The target is a bacterial CinA C-terminal domain-containing protein.

Target sequence: MADRVIRNLAERLGAAFSGAKITLAVAESCTGGSLCAAITEIPGSSVYFLGGVVAYHNEVKTRELGVPEELIRSVGAVSEPAAIALADGVRRRFGADAGVGVTGIAGPGGGSPEKPVGTVCLGISADGVRHSGRRKFSGDRESVRGQAVAWALTELLLRVRAVGGETK

Starting nanobody, numbered sequentially rather than by an antibody scheme: EVQLVESGGGLVQPGRSLTLSCAASGFTSDGDFDGWYRQAPGKQRELVAAIWSGGTFYADSVKGRFTISRDNAKNSIYLQMNSLRPEDTALYYCARGPTLITSWRSLVWGQGTQVTVSS

This is the structural model for those sequences.
């Protein structure tokens, strides 16, 4: 059963993107496809959602989405620059109006003092607009992944509503 | 033979600007990534700016002050450096390579150009 909060966010996202006639492509890492799953849970999502890539291994980020290997080596795969590059890459690959990139450390391992378990970075790319953020979510692996999905949907919704609001 | 040659370095006062240039020659393959790095005495070389077909990157220490660009027609990569500070003093290198690095396709480096910011 889908999380009620996530389902509600996905419904609202679909209404907003469809209303604004803006298409979306998704790049995921730590969320493992859960963001795409949340979006497609809502009937009619194909109107705006073009598809996504689960770029789990760093090589996939480079080969499929064009994220430079040297960028990942310099700032890490869990970083705002990497999340923006994922968003840009998936947007370009799918020819979408907007792209979103999610990368993070869901745990239980993989953290460091600088980037502890629960660290998630988000990037959103659209025509002339780039937004990124970093958060640390608490809880176990499942909880971190769910919070990352909810956060991505929330940030996407805020951005598309700003564009859609100018129609009146 | 592939080659990168930097120019434009020098001694400047704090608050002034410099433009670094990197002339690329001999490249016949898919070098998509271009970066500017710097290395101050006693420090590790750091990536300060990068450009590729998918976007750009700037280190936090130079964001808002430095701008990378490239002109593919002239085979040149540029770094516009504004509001220079003493801590920007370093040997600056340009580098070019593929987005996917392998043991036989890696970054090509220039020899470096010195930037010294001092009163």
């Amino acid at each position: 059963m889908a999380d009620r909060v996530i389902r509600n966010l996905a419904e609202r996202l679909g209404a907003a993107f469809s209303g604004a006639k803006i298409t979306l492509a998704v790049a995921e890492s730590c969320t493992g496809g859960s963001l795409c799953a949340a979006i497609t849970e809502i009937p009619g999502s194909s109107v705006y959602f073009l598809g996504g890539v689960v770029a789990y291994h760093n090589e996939v980020k480079t080969r499929e989405l064009g994220v430079p290997e040297e960028l990942i080596r310099s700032v890490g795969a869990v970083s705002e620059p990497a999340a923006i590059a994922l968003a840009d890459g998936v947007r370009r690959r799918f020819g979408a109006d907007a792209g979103v990139g999610v990368t993070g450390i869901a745990g239980p391992g993989g953290g460091s003092p600088e980037k502890p378990v629960g660290t998630v970075c988000l990037g959103i790319s659209a025509d002339g607009v780039r937004h990124s953020g970093r958060r640390k979510f608490s809880g176990d692996r499942e909880s971190v992944r769910g919070q990352a999905v909810a956060w991505a949907l929330t940030e996407l919704l805020l951005r598309v509503r700003a564009v859609g609001g100018e129609t009146k | 033979e592939v080659q990168l040659v930097e120019s434009g370095g020098g001694l400047v006062q704090p608050g002034r600007s410099l433009t670094l240039s990197c002339a690329a020659s001999g490249f016949t393959s898919d070098g998509d990534f271009d970066g500017w790095y710097r290395q101050a005495p006693g420090k590790q070389r750091e990536l300060v700016a990068a450009i590729w077909s998918g976007g750009t990157f700037y280190a936090d220490s130079v964001k808002g002050r430095f701008t990378i660009s490239r002109d593919n027609a002239k085979n040149s990569i540029y770094l516009q450096m504004n509001s220079l500070r003493p801590e920007d003093t370093a040997l600056y290198y340009c580098a070019r390579g593929p987005t996917l690095i392998t043991s036989w396709r890696s970054l090509v480096w220039g020899q470096g150009t010195q930037v010294t910011v001092s009163s």

Every structure and every effect on binding described here comes from computation, not from experiment.

## Round 1: W52S

Modelling W52S suggests much poorer binding to the target than with the starting design. In the binder's CDR2, W52 rests against target P68 and L71, whereas the serine variant cannot be placed reliably on the target. Serine is probably too small and polar to cover this hydrophobic patch. The starting design remains the incumbent.

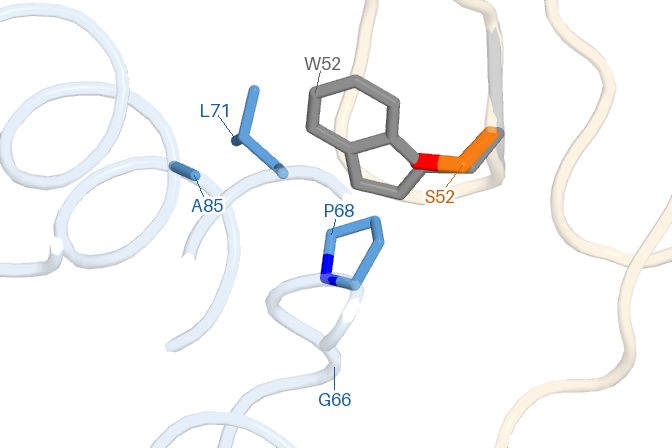
W52S is laid onto the earlier design's pose, with the old side chain gray, the new one orange, and target G66, P68, L71 and A85 blue. The close-ups each come from a single predicted structure, whose polar contacts are dashed; the description keeps to bonds found in a majority of the models.

## Round 2: L100F

With L100F, the binder is predicted to hold the target about as tightly as the incumbent does. L100, in CDR3, lies against target T62 and R63. Phenylalanine keeps both contacts and also reaches target E59, but a nonpolar ring may gain little from an acidic neighbour. The replacement is not kept.

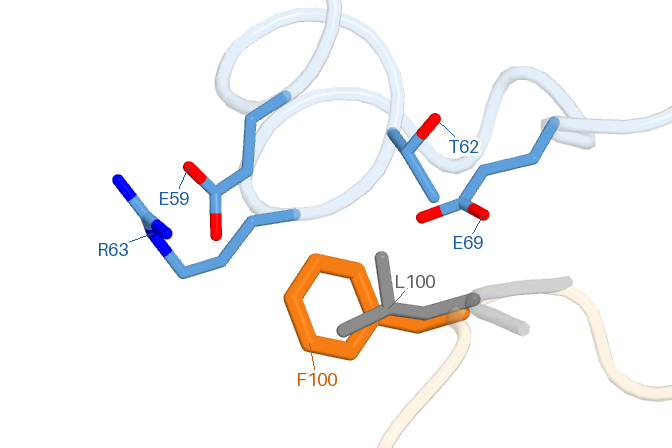
L100F is shown with target E59, T62, R63 and E69.

## Round 3: L100Y/S106K

For binding to the target, L100Y/S106K is predicted to be beneficial. Tyrosine retains leucine's contacts with target T62 and R63, extends to E59, and forms hydrogen bonds with E59 and R63. Binder position 106, also in CDR3, has no stable contact as either serine or lysine. The new hydrogen bonds could explain the gain, as could added positive charge near an acidic surface, but this round cannot separate the two replacements. Both are carried forward in the new incumbent.

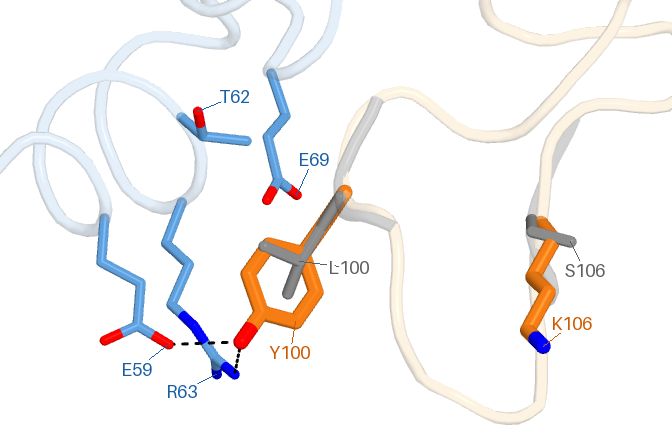
L100Y/S106K is shown with target E59, T62, R63 and E69.

## Round 4: T99F

Under the T99F variant, interaction with the target is expected to be strongly disfavoured. In the incumbent's CDR3, T99 sits against target G66 and makes a backbone-to-backbone hydrogen bond with target E69. With phenylalanine, no dependable bound structure emerges. The ring may be too bulky for a place where the two main chains approach so closely, and the incumbent stands.

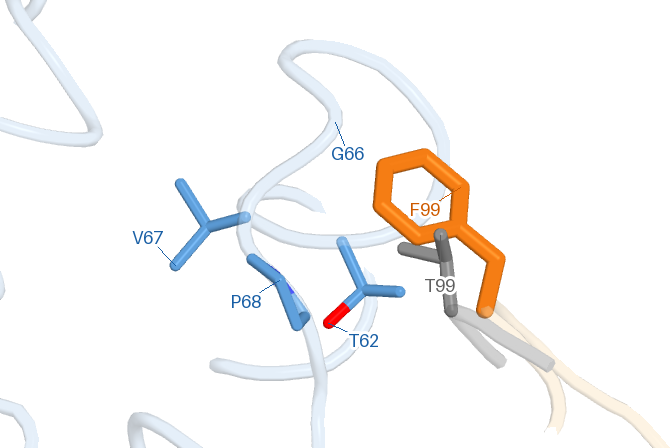
T99F appears beside target T62, G66, V67 and P68.

## Round 5: G55V

Taken on its own, G55V appears to disfavour binding sharply in the model. G55, in CDR2, only grazes target R130, and the valine variant has no well-defined position on the target. So faint a contact does not explain the loss, although a branched, nonpolar side chain may strain the loop or sit poorly among charged target residues. The replacement is rejected.

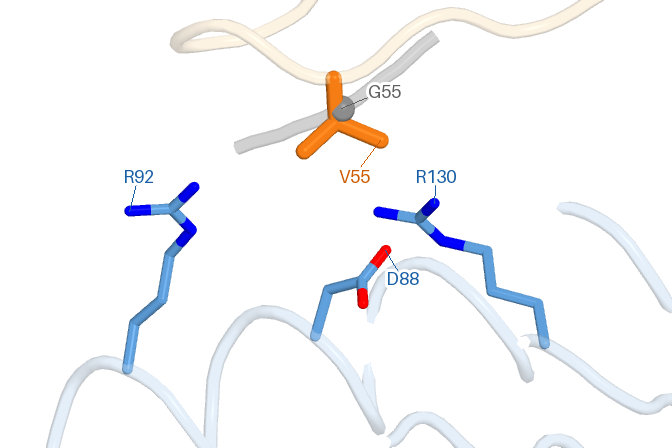
G55V is laid onto the earlier design's pose near target D88, R92 and R130.

## Round 6: W52T

Variant W52T is predicted to lower affinity greatly. The incumbent's tryptophan covers target P68 and L71, and threonine, like serine before it, yields no reliable complex. Its extra methyl group seems a poor substitute for the broad face of an indole ring. The incumbent keeps W52.

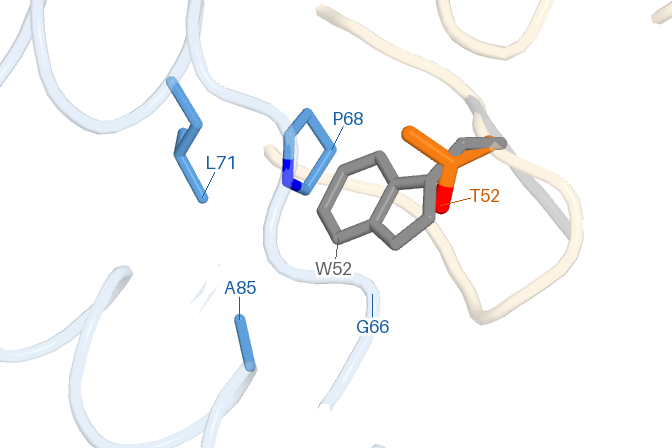
W52T is laid onto the earlier design's pose near target G66, P68, L71 and A85.

## Round 7: T99I

Modelling T99I suggests much better binding to the target. Isoleucine preserves threonine's contact with target G66 and its main-chain hydrogen bond with E69, and adds packing against P68. Both amino acids branch at the beta carbon, so isoleucine probably fits the same space while offering more hydrocarbon to the proline ring. Set beside T99F, this suggests that shape matters here as well as hydrophobicity. The variant becomes the incumbent.

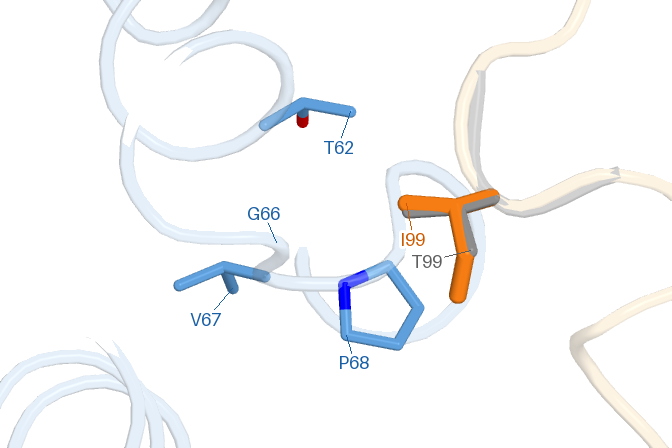
T99I appears beside target T62, G66, V67 and P68.

## Round 8: I101R

With I101R, the binder is predicted to hold the target more loosely. I101, in CDR3, uses its backbone to hydrogen-bond with target E69. Arginine keeps that bond and forms a salt bridge with target E70, but it also brings its positive charge close to target R73. Meanwhile, the binder's framework residue Y37 loses its packing against E70. The repulsion and lost packing plausibly outweigh the salt bridge, and I101 stays.

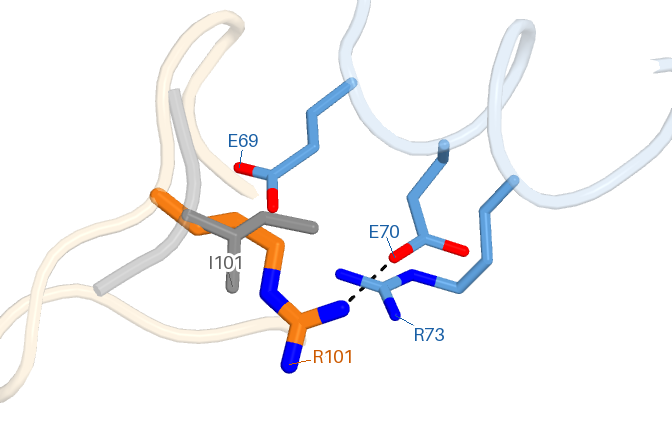
I101R is shown with target E69, E70 and R73.

## Round 9: F57N

For binding to the target, F57N is computed to be highly detrimental. F57, in CDR2, nestles against a nonpolar cluster formed by target L71, V75 and P81. The asparagine variant gives no trustworthy bound arrangement, probably because a short polar amide cannot bury this surface as a phenyl ring does. The incumbent is unchanged.

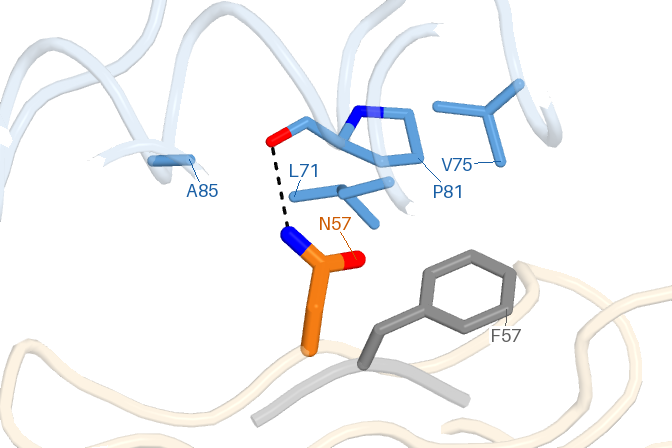
F57N appears beside target L71, V75, P81 and A85.

## Round 10: Y100N/L107G

Under the Y100N/L107G variant, interaction with the target is expected to be heavily disfavoured. In the incumbent's CDR3, Y100 lies against target T62 and R63 and hydrogen-bonds with E59 and R63, while L107 leans on target E70. The variant cannot be positioned with confidence. Both replacements shrink a contacting side chain, and glycine may also loosen the loop, so the loss cannot be assigned to either alone. Neither is kept.

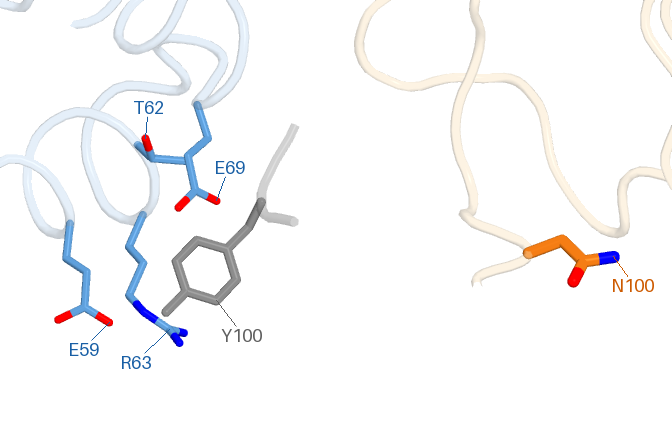
Y100N is laid onto the earlier design's pose near target E59, T62, R63 and E69.

## Round 11: G55S

Taken on its own, G55S appears to favour binding in the model. G55 has no persistent target contact in this incumbent, whereas serine forms hydrogen bonds with target D88 and R92. Elsewhere, binder I101 gains packing against target E69. A small hydroxyl-bearing side chain likely suits these charged neighbours, which would also account for the contrast with the larger, nonpolar valine. The variant becomes the incumbent.

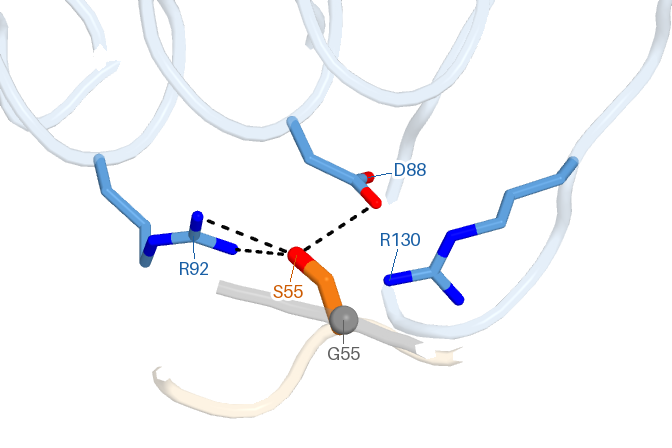
G55S is shown with target D88, R92 and R130.

## Round 12: Y100L

Variant Y100L is predicted to roughly preserve affinity. In this incumbent, Y100 contacts target T62, R63 and E69 and hydrogen-bonds with R63. Leucine keeps the packing without the hydrogen bond, and binder I101 no longer packs against E69. Packing therefore seems to matter more at position 100 than the hydroxyl does, which cautions against crediting tyrosine alone for the gain in round 3. The incumbent retains Y100.

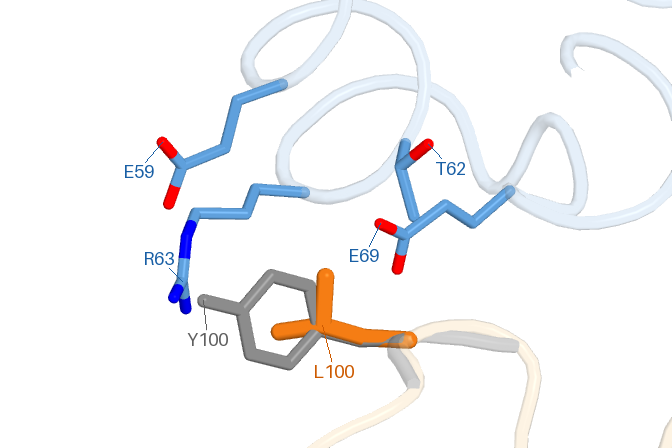
Y100L appears beside target E59, T62, R63 and E69.

## Round 13: S53K/G54Y

Modelling S53K/G54Y suggests poorer binding to the target. In CDR2, the backbone of S53 hydrogen-bonds with target R92, but lysine makes no lasting contact. G54 only brushes target R92 and R130, whereas tyrosine settles against R92, and binder T56 gains a backbone hydrogen bond to R130. These gains may fail to offset the lost bond, a positive charge near arginines, or the loss of glycine's flexibility. Neither replacement is tested alone, and the pair is dropped.

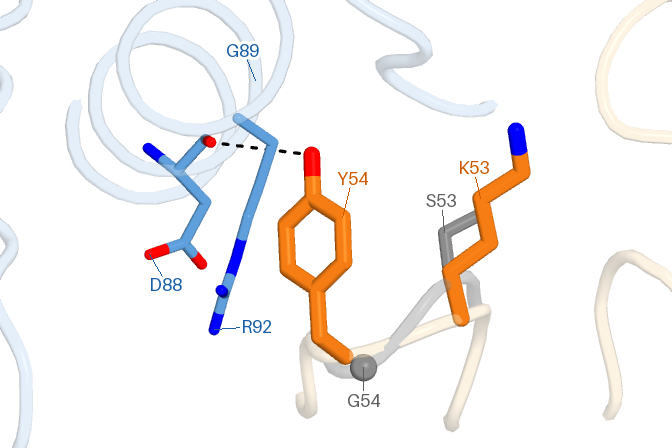
S53K/G54Y is shown with target D88, G89 and R92.

## Round 14: I99P/Y100W

With I99P/Y100W, the binder is predicted to hold the target far more loosely. In the incumbent, I99 meets target G66 and P68 and pairs its backbone with that of E69, while Y100 engages T62, R63 and E69. No reliable complex is obtained for the variant. Proline lacks an amide hydrogen and constrains the main chain, so it could disrupt the backbone pairing, and tryptophan could crowd the adjacent site. Either or both may be responsible, and the incumbent stands.

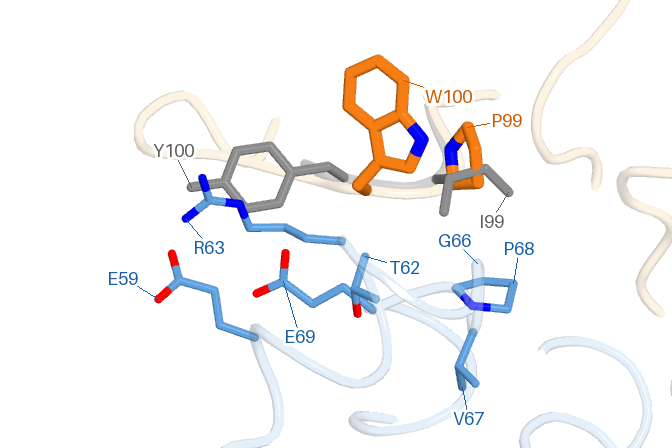
I99P/Y100W appears beside target E59, T62, R63, G66, V67, P68 and E69.

## Round 15: W52Q/I101K

For binding to the target, W52Q/I101K is predicted to be severely detrimental. In this incumbent, W52 covers target P68 and L71 and also hydrogen-bonds with the backbone of G66. Binder I101 packs against target E69 and bonds to it through its own backbone. The variant's placement on the target is uncertain. The loss is consistent with the earlier removals of W52 and the earlier positive charge at position 101, although the share due to each is unknown. Neither replacement is kept.

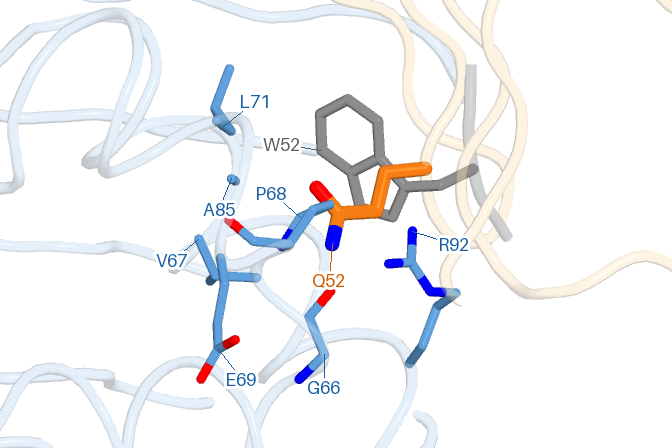
W52Q is laid onto the earlier design's pose near target residues including G66, P68, L71 and A85.

## Overall best design

The last incumbent carries G55S/T99I/L100Y/S106K. It is predicted to bind far better than the starting design, and its interface is modelled with confidence.

Final sequence: EVQLVESGGGLVQPGRSLTLSCAASGFTSDGDFDGWYRQAPGKQRELVAAIWSGSTFYADSVKGRFTISRDNAKNSIYLQMNSLRPEDTALYYCARGPIYITSWRKLVWGQGTQVTVSS

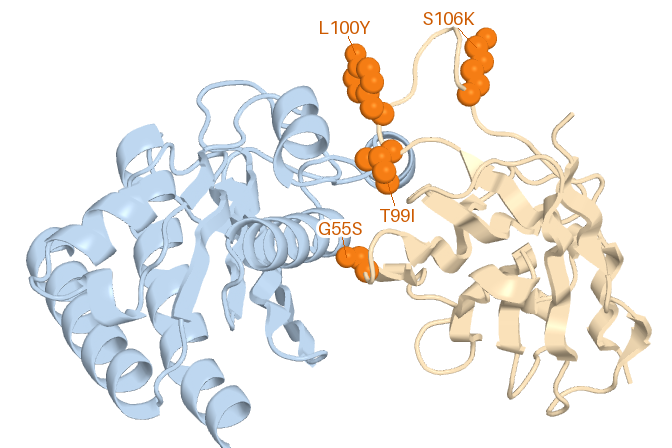
The whole final complex is shown with the target pale blue, the binder pale orange, and the side chains that differ from the start as orange spheres.

## What the predictions favour

The predictions favour a binder that covers the target's nonpolar P68, L71, V75 and P81, using large aromatic side chains at binder W52 and F57. Binder position 99 does best with a branched aliphatic residue, isoleucine, which meets target G66 and P68 while the backbone at 99 and 101 hydrogen-bonds with target E69. Position 55 benefits from a small polar serine that engages target D88 and R92. Position 100 is more tolerant, accepting leucine, phenylalanine or tyrosine against target T62 and R63. Binder F33, Y37 and L107 surround target E70, and binder L47 meets target S74, although none of these is varied alone.

The predictions argue against smaller polar residues at binder positions 52 and 57, phenylalanine at 99 and valine at 55. The pairs S53K/G54Y, Y100N/L107G and I99P/Y100W are also disfavoured. At position 101 they prefer uncharged isoleucine to arginine, whose salt bridge with target E70 comes with a like charge close to target R73.